A nanobody against a TonB C-terminal domain-containing protein

A glutamine, able both to donate and to accept hydrogen bonds, sits directly after a tryptophan on a helix of the TonB C-terminal domain-containing protein from Paremcibacter congregatus. This protein was the target for a nanobody of 113 residues.

Target sequence: MMNIKHMIKIAVATALISLPFVSVNSASANEVADWQGKVGQKIAKKQIYPRSAMRKEIEGSAKIKVSIARTGEIKNFEMIEKTGHDVLDQEVPKLMDRLNPLPTPPASLTDDQLSFVMPISWRLQ

Starting nanobody: QVQLQESGGGLVQPGGSLRLSCAASGTTLSIWGMGWYRQAPGKERELVASILFDGRKIYAESVEGRFTISRDNVKNTLYLQMNSLKPEDTAMYYCRDIVTDSWGQGTQVTVSS

Computed backbone of the complex, before any changes:
Amino acid sequence: MMNIKHMIKIAVATALISLPFVSVNSASANEVADWQGKVGQKIAKKQIYPRSAMRKEIEGSAKIKVSIARTGEIKNFEMIEKTGHDVLDQEVPKLMDRLNPLPTPPASLTDDQLSFVMPISWRLQ
Amino acid sequence: QVQLQESGGGLVQPGGSLRLSCAASGTTLSIWGMGWYRQAPGKERELVASILFDGRKIYAESVEGRFTISRDNVKNTLYLQMNSLKPEDTAMYYCRDIVTDSWGQGTQVTVSS
Repeated sequence: MMNIKHMIKIAVATALISLPFVSVNSASANEVADWQGKVGQKIAKKQIYPRSAMRKEIEGSAKIKVSIARTGEIKNFEMIEKTGHDVLDQEVPKLMDRLNPLPTPPASLTDDQLSFVMPISWRLQ
Repeated sequence: QVQLQESGGGLVQPGGSLRLSCAASGTTLSIWGMGWYRQAPGKERELVASILFDGRKIYAESVEGRFTISRDNVKNTLYLQMNSLKPEDTAMYYCRDIVTDSWGQGTQVTVSS
């Protein structure tokens, strides 16, 4: 009986200690979503469909791991999933150069979130 | 042009559940970047949930633990599972493609006893 009271006190203290660590508020979530939208808009604006790929109806998708500075400068990138077509794969470094710098990330992104995977695709209608 | 069509809204009692769907069709420049927003009468449109382009999910604090966003890449459809609904969840719910900044027409969710 006495041990139950001590366990209850410990459980309450543990629950109170855990309360302060989650803070995903609507303002922070909006900032990250807006930033991703601006990145996507820049990709759409700077992306080029190579003319030879368009003529041959070559489509593909790549996944690019990108690391950026807090300023938005692209520090490095790695194509972790290639498109399967040389003509599209060769466009990726050119696109990265045209994208640099990315829009400045919000302060709510942590340092480890400044490395992320950016999917890029070339699709014909 | 990306076209977005929401469905699944309706009238539900407090504590109930609804599942919203957003079908995306048309020309797509990106394979990522969709989210759910809502607007209650007299309020600004606010983010409810979004999927980041690396697959991580973001939720507004007011819905965390109650709502779940997911995506079916084969059907190109975004979902929002809404559990433990409250009267303050009453709003018009919109699907958005973040990359093209495109919006659907919205689906009404009303939580009332």

Every structure and binding outcome here was computed, and none came from experiment. Residues are numbered sequentially along each chain, without an antibody numbering scheme. Each design was made by editing the template, meaning the best design up to that point. The first template was the starting nanobody, which could not be placed on the target with confidence.

With the template as the baseline, p.Gly26Tyr/p.Phe53Gln lowered predicted affinity. The edits added an aromatic ring to CDR1 and replaced one in CDR2 with a polar amide. Neither template nor variant had a reliable pose, so contacts could not explain the decline.

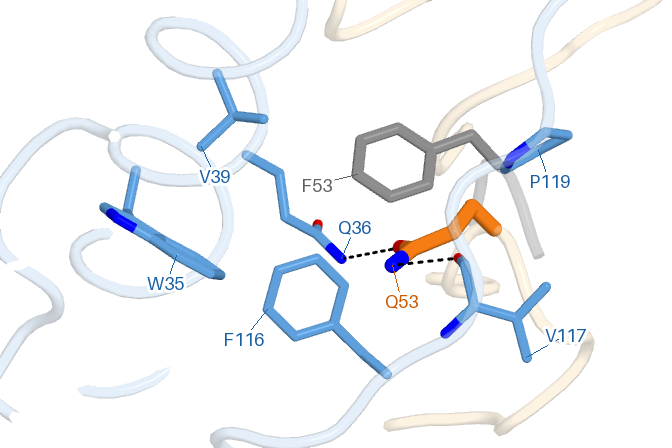
The p.Phe53Gln edit near target Trp35, Gln36, Val39 and Phe116, with the old side chain gray, the new one orange and target residues blue. Here and below, any dashes link polar atoms that lie close in one sampled model; the text goes by what most predictions agree on, which may be fewer bonds.

With p.Ile98Tyr, predicted binding improved. A credible pose emerged, in which the new CDR3 tyrosine lay against Ala33 of the target helix. An alanine leaves room on a helix surface, and a flat ring may have covered that spot better than branched isoleucine. This design became the template.

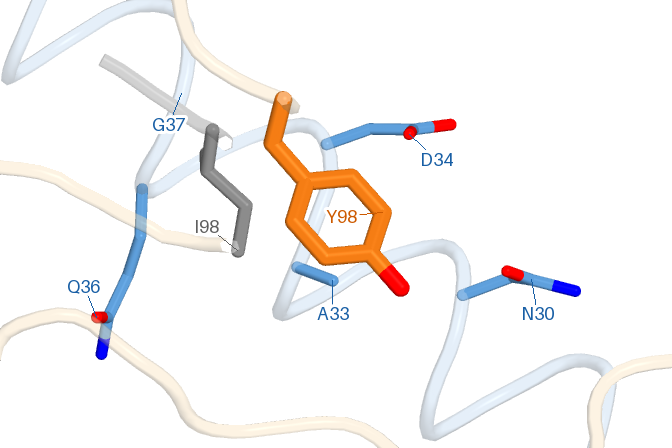
The p.Ile98Tyr edit beside target Ala33, Gln36 and Gly37.

The modelled affinity conferred by p.Tyr98His/p.Val99Leu trailed that of the template. Binder Tyr98 had rested on target Ala33, and its CDR3 neighbour Val99 on target Gly40 and Gln41. With a smaller, more polar ring and a longer aliphatic chain, the pose became uncertain. Either edit could have spoiled the fit along the helix.

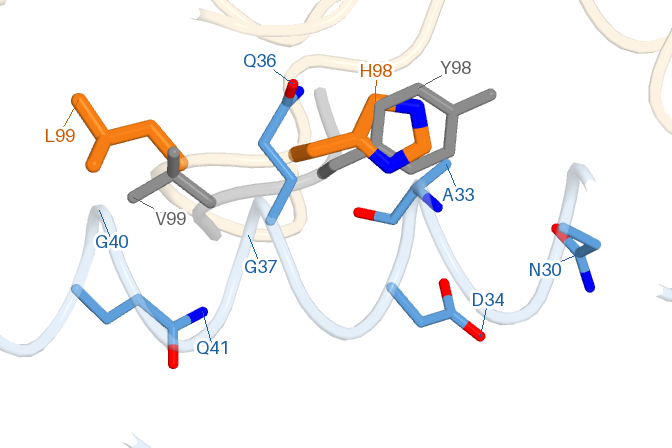
The p.Tyr98His/p.Val99Leu edits with target Ala33, Gly37, Gly40 and Gln41.

Incorporating p.Phe53Gly reduced predicted affinity. In the template, this CDR2 phenylalanine packed against target Gln36, Val39, Met118 and Pro119, bridging the helix and a strand, while its backbone hydrogen-bonded to Gln36. The glycine variant had no dependable pose, which suggested that the ring helped anchor the nanobody.

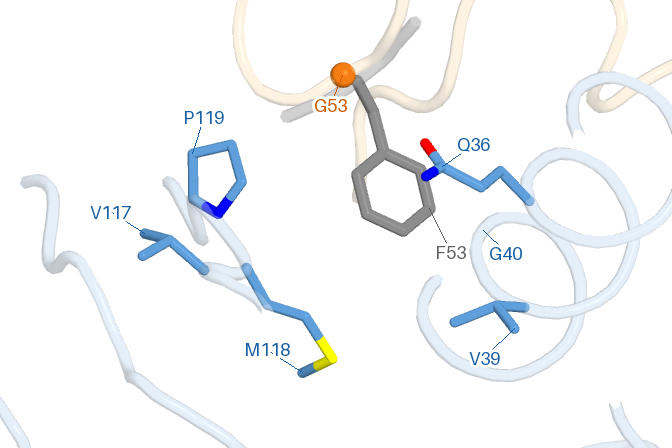
The p.Phe53Gly edit, laid onto the template's pose, near target Gln36, Val39, Met118 and Pro119.

Benchmarked against the template, the p.Phe53Tyr variant ranked lower for predicted binding. It kept the ring and added only a hydroxyl, yet it could not be placed reliably. The largely nonpolar patch around target Val39, Met118 and Pro119 may have offered that hydroxyl neither room nor a partner.

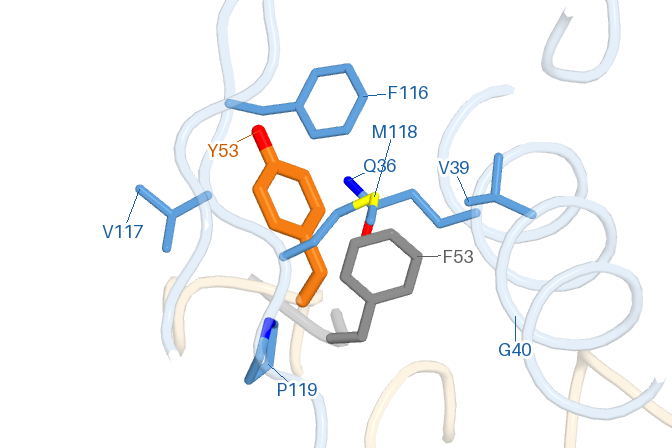
The p.Phe53Tyr edit, laid onto the template's pose, near target Val39, Phe116, Met118 and Pro119.

Relative to the template, p.Tyr98Trp lowered computed affinity. The tyrosine's contact with target Ala33 gave way to an unsettled pose. Aromatic character alone was evidently insufficient, and the broader indole may have fitted the helix less well.

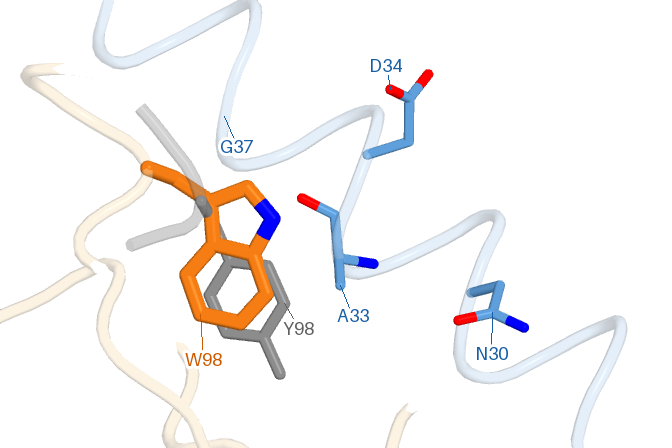
The p.Tyr98Trp edit beside target Asn30, Ala33, Asp34 and Gly37.

With p.Leu52Gly/p.Phe53Met, predicted binding suffered. Binder Leu52 had covered target Val32, Ala33 and Gln36, while Phe53 reached across to the strand. Removing the first side chain and making the second flexible left no convincing pose. Lost hydrophobic packing was a likely cause, although the edits could not be judged separately.

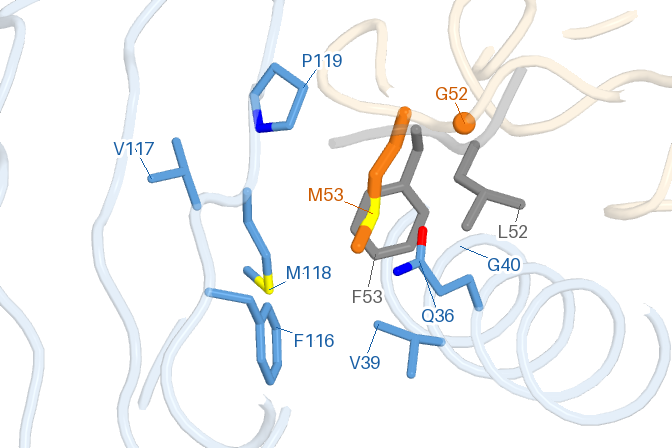
The p.Leu52Gly/p.Phe53Met edits, laid onto the template's pose, near target Gln36, Val39 and Pro119.

The predicted affinity conferred by p.Asp54Arg fell far below that of the template. The CDR2 aspartate had only grazed target Gln36 and Val117, yet the arginine variant had no trustworthy pose. Such light contacts did not explain so large a loss, though the reversed charge or added length may have mattered.

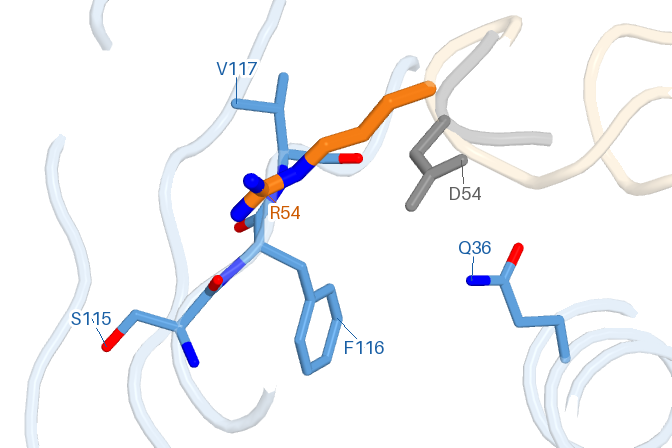
The p.Asp54Arg edit, laid onto the template's pose, near target Gln36, Phe116 and Val117.

Incorporating p.Gly33Ala/p.Lys57Tyr greatly boosted predicted affinity. Neither position had touched the target consistently. Afterwards, binder Ala33 in CDR1 just brushed target Gln36, and Tyr57 in CDR2 still had no stable contact. The gains lay elsewhere: binder Ser30 formed a main-chain hydrogen bond with the backbone of target Ser121, and binder Ile31 settled on target Gly40. The effect was probably indirect, perhaps through loop shape, and could not be assigned to either edit. Both were carried forward in the new template.

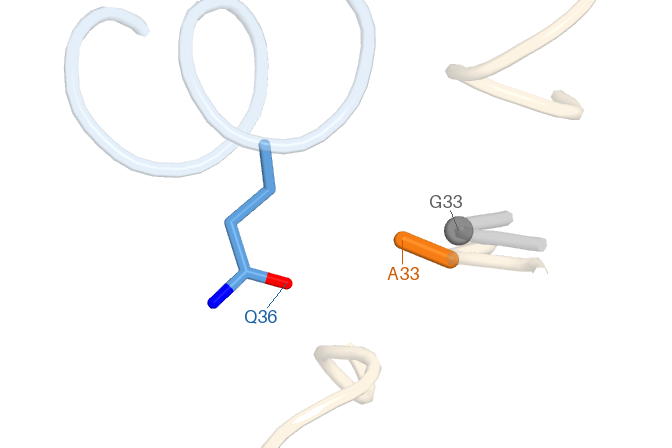
The p.Gly33Ala edit beside target Gln36.

Benchmarked against this template, the p.Ile31Val/p.Phe53Leu variant ranked far lower for predicted binding. Binder Ile31 had touched target Gly40, Ile43, Met118 and Pro119, but valine reached only the helix residues. Leucine at 53 likewise kept target Gln36 and Val39 while losing Phe116 and Pro119. The pose shifted, and binder Ser30 lost its hydrogen bonds to target Gln47 and Ser121. The smaller side chains seemed unable to span helix and strand.

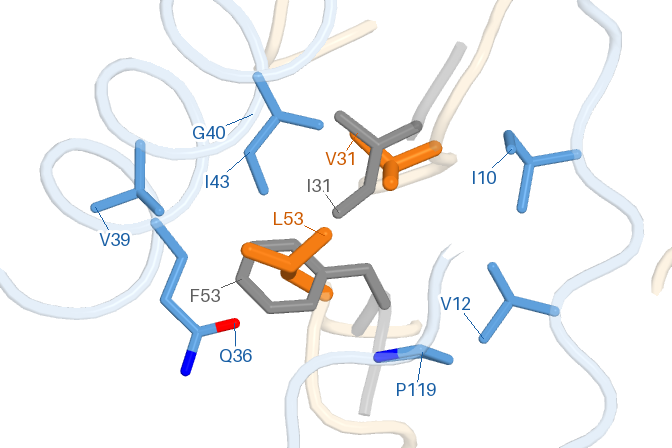
The p.Ile31Val/p.Phe53Leu edits, with the old binder laid onto the new pose, near target Val39, Gly40, Ile43 and Pro119.

With the template as the baseline, p.Val99Tyr sharply lowered predicted affinity. Binder Val99 had sat on target Gly40, where the lack of a side chain allows a close approach to the helix. Tyrosine left the pose unresolved, plausibly because it was too bulky for that spacing.

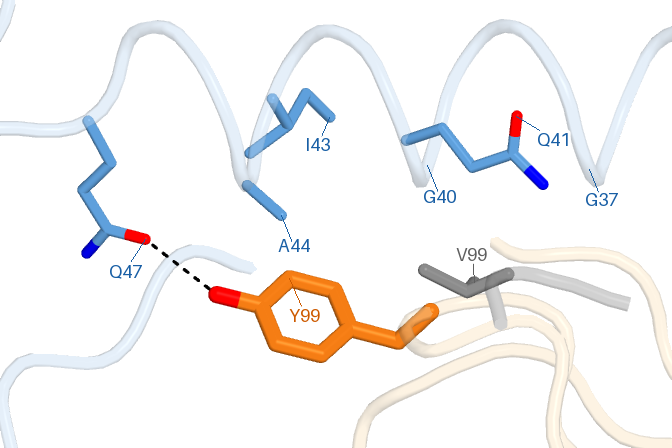
The p.Val99Tyr edit near target Gly37, Gly40, Gln41 and Ala44.

With p.Ser50Leu/p.Arg56Phe, modelled binding suffered badly. In CDR2, Ser50 had skimmed target Ala33 and Arg56 had leaned on target Gln113. Leucine now packed against target Ala29 and Ala33, but phenylalanine made only a glancing contact with target Leu19. In the shifted pose, binder Trp32 gained packing on the helix, while Ser30 lost its hydrogen bonds and Ile31 left target Gly40. The added hydrophobic contact apparently did not repay those losses.

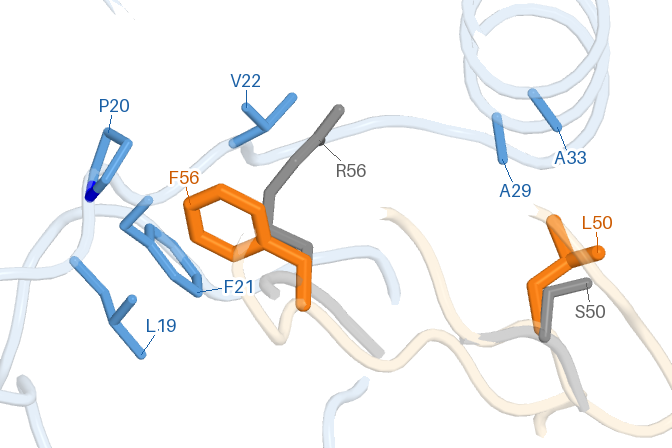
The p.Ser50Leu/p.Arg56Phe edits, with the old binder laid onto the new pose, near target Leu19, Ala29 and Ala33.

The computed affinity conferred by p.Ala33Asn/p.Phe53Leu trailed that of the template. Like the alanine before it, binder Asn33 touched the helix only lightly. Leu53 retained target Gln36, Val39 and Pro119 and added Gly40, but lost Phe116. As the pose moved, binder Tyr98 gained a backbone hydrogen bond to target Gln41, whereas Ser30 parted from target Ser121 and Ile31 from target Pro119. Again, a weaker hold on the strand side may have outweighed gains on the helix.

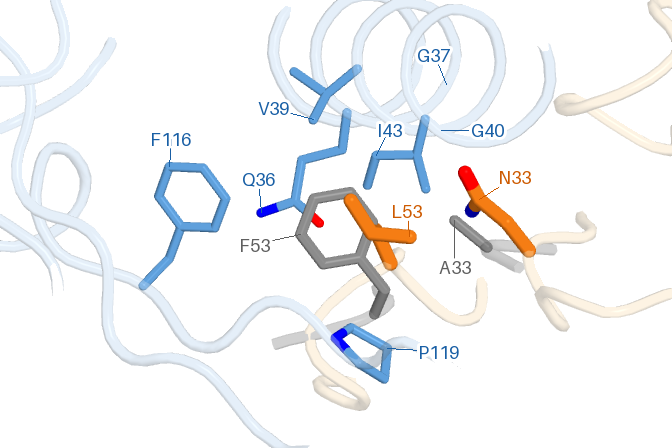
The p.Ala33Asn/p.Phe53Leu edits near target Gln36, Gly37, Val39 and Phe116.

Incorporating p.Thr28Tyr/p.Asp54Glu greatly reduced predicted affinity. Thr28 in CDR1 had packed on target Arg123 and hydrogen-bonded to Gln125. Tyrosine instead packed on target Trp122 and Arg123 and bonded to the backbone from Ser121 to Arg123. Glutamate at 54 exchanged the aspartate's hydrogen bond to target Gln36 and contact with Phe116 for a salt bridge to Lys63 and a main-chain bond with Val117. These contacts looked favorable and did not account for the result.

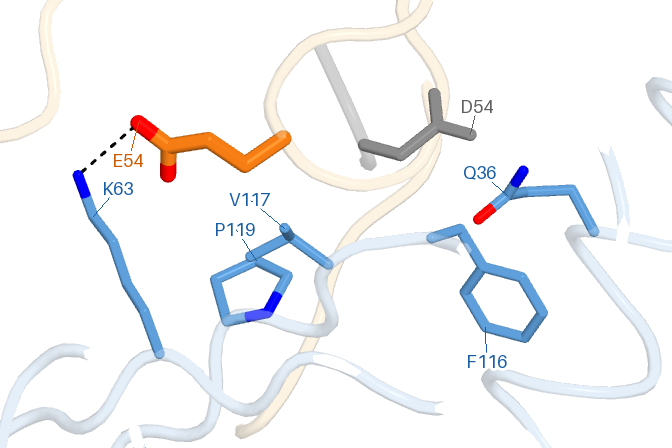
The p.Asp54Glu edit near target Gln36, Lys63, Phe116 and Val117.

Benchmarked against the template, the p.Leu52Pro/p.Phe53Leu variant ranked far lower for predicted binding. Binder Leu52 had lain on target Ala33 and Gln36, next to the bridging Phe53. Other designs with Leu53 had retained a pose, but this one had none that could be trusted. Proline, which restricts the backbone and lacks an amide hydrogen, may have distorted CDR2.

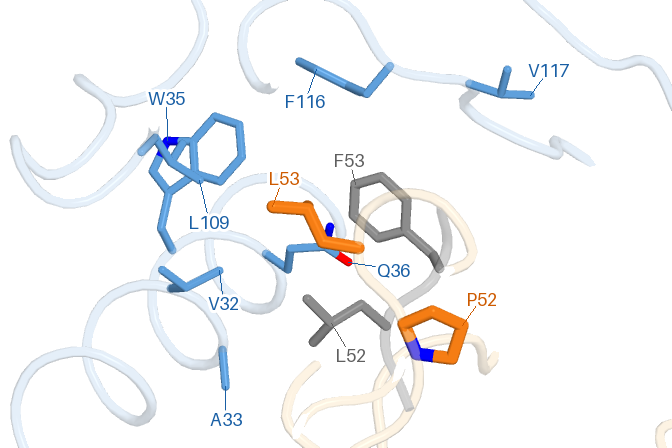
The p.Leu52Pro/p.Phe53Leu edits, laid onto the template's pose, near target Ala33, Gln36 and Phe116.

Relative to the current template, p.Phe53Gly lowered predicted affinity by a wide margin. The backbone hydrogen bond to target Gln36 survived, but the ring's packing on Gln36, Val39, Phe116 and Pro119 vanished. The pose shifted, with binder Trp32 moving onto target Gly40 and Pro119 as Ile31 left the helix. This single edit pointed to the side chain itself as the main contribution of position 53.

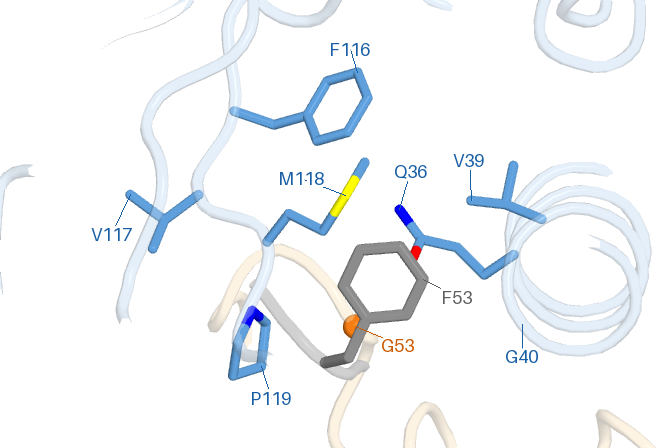
The p.Phe53Gly edit near target Gln36, Val39, Phe116 and Pro119.

With p.Arg56Leu/p.Ile58Asn, predicted binding improved greatly. Binder Arg56 had touched only target Gln113. Leucine also packed on Trp35 and Phe116, aromatic partners suited to a nonpolar side chain, and its backbone hydrogen-bonded to target Gln36. Further along CDR2, Asn58 kept the isoleucine's contact with target Ala29, added Val32 and hydrogen-bonded to the Ala29 backbone.

The nanobody also repositioned. Binder Ser50 now hydrogen-bonded to target Gln36, binder Trp32 to the backbone of target Pro119, and framework Leu47 packed on target Ala33. Binder Ser30 lost its bonds to target Gln47 and Ser121, so these were evidently dispensable in this pose. The edits were not tested apart, and both passed into the template.

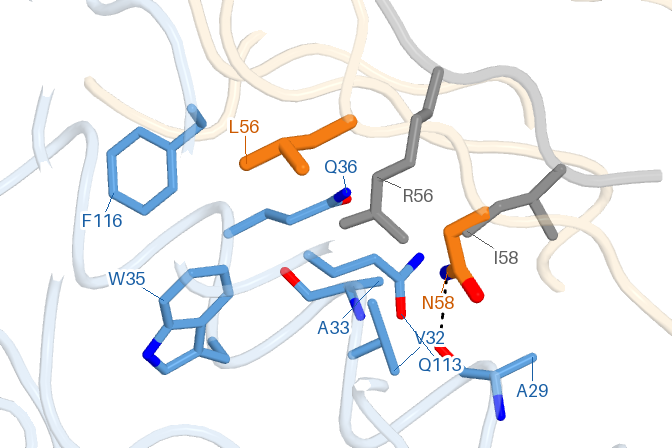
The p.Arg56Leu/p.Ile58Asn edits with target Ala29, Val32, Trp35, Gln36, Gln113 and Phe116.

The predicted affinity conferred by p.Thr28Tyr/p.Ser50Trp lagged far behind that of the template. Binder Thr28 had grazed target Gln125, and tyrosine found no lasting contact. Trp50 traded the serine's hydrogen bond to target Gln36 for packing on Val32 and Ala33. The pose moved, pulling binder Leu52 off target Trp35 and Val39 and breaking the bond from binder Trp32 to target Pro119. As with leucine earlier, bulk at position 50 may have displaced the nanobody, though neither edit there was made alone.

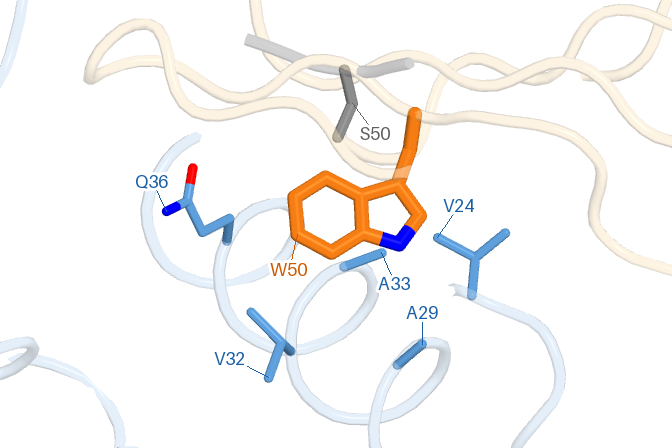
The p.Ser50Trp edit near target Val32, Ala33 and Gln36.

The best design overall carried p.Gly33Ala/p.Arg56Leu/p.Lys57Tyr/p.Ile58Asn/p.Ile98Tyr. It had a confidently modelled interface and far better predicted binding than the starting nanobody.

Final sequence: QVQLQESGGGLVQPGGSLRLSCAASGTTLSIWAMGWYRQAPGKERELVASILFDGLYNYAESVEGRFTISRDNVKNTLYLQMNSLKPEDTAMYYCRDYVTDSWGQGTQVTVSS

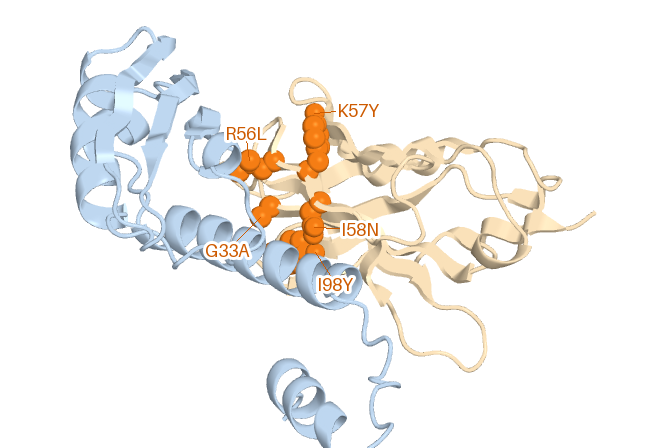
The whole final complex, with the target pale blue, the binder pale orange and side chains that differ from the start as orange spheres.

The predictions favored a binder that bridged the target's helix and neighbouring strand, chiefly through CDR2. Phenylalanine at binder position 53 covered target Val39, Ile43, Phe116, Met118 and Pro119, and leucines at 52 and 56 extended the nonpolar packing to target Trp35. Target Gln36 was best served by hydrogen bonds from a small polar residue at binder position 50 and the backbone at 56. Binder Asn58 and Trp32 supplied hydrogen bonds to the target backbone at Ala29 and Pro119. In CDR3, Tyr98 and a compact Val99 suited the flat stretch at target Gly37 and Gly40.

The predictions disfavored every replacement tried for binder Phe53, even tyrosine, as well as tryptophan at 98, tyrosine at 99 and arginine at 54. Designs with bulk at 50, or with glycine or proline at 52, also fared poorly, though always alongside another edit. Extra contacts alone were no guarantee of better predicted binding.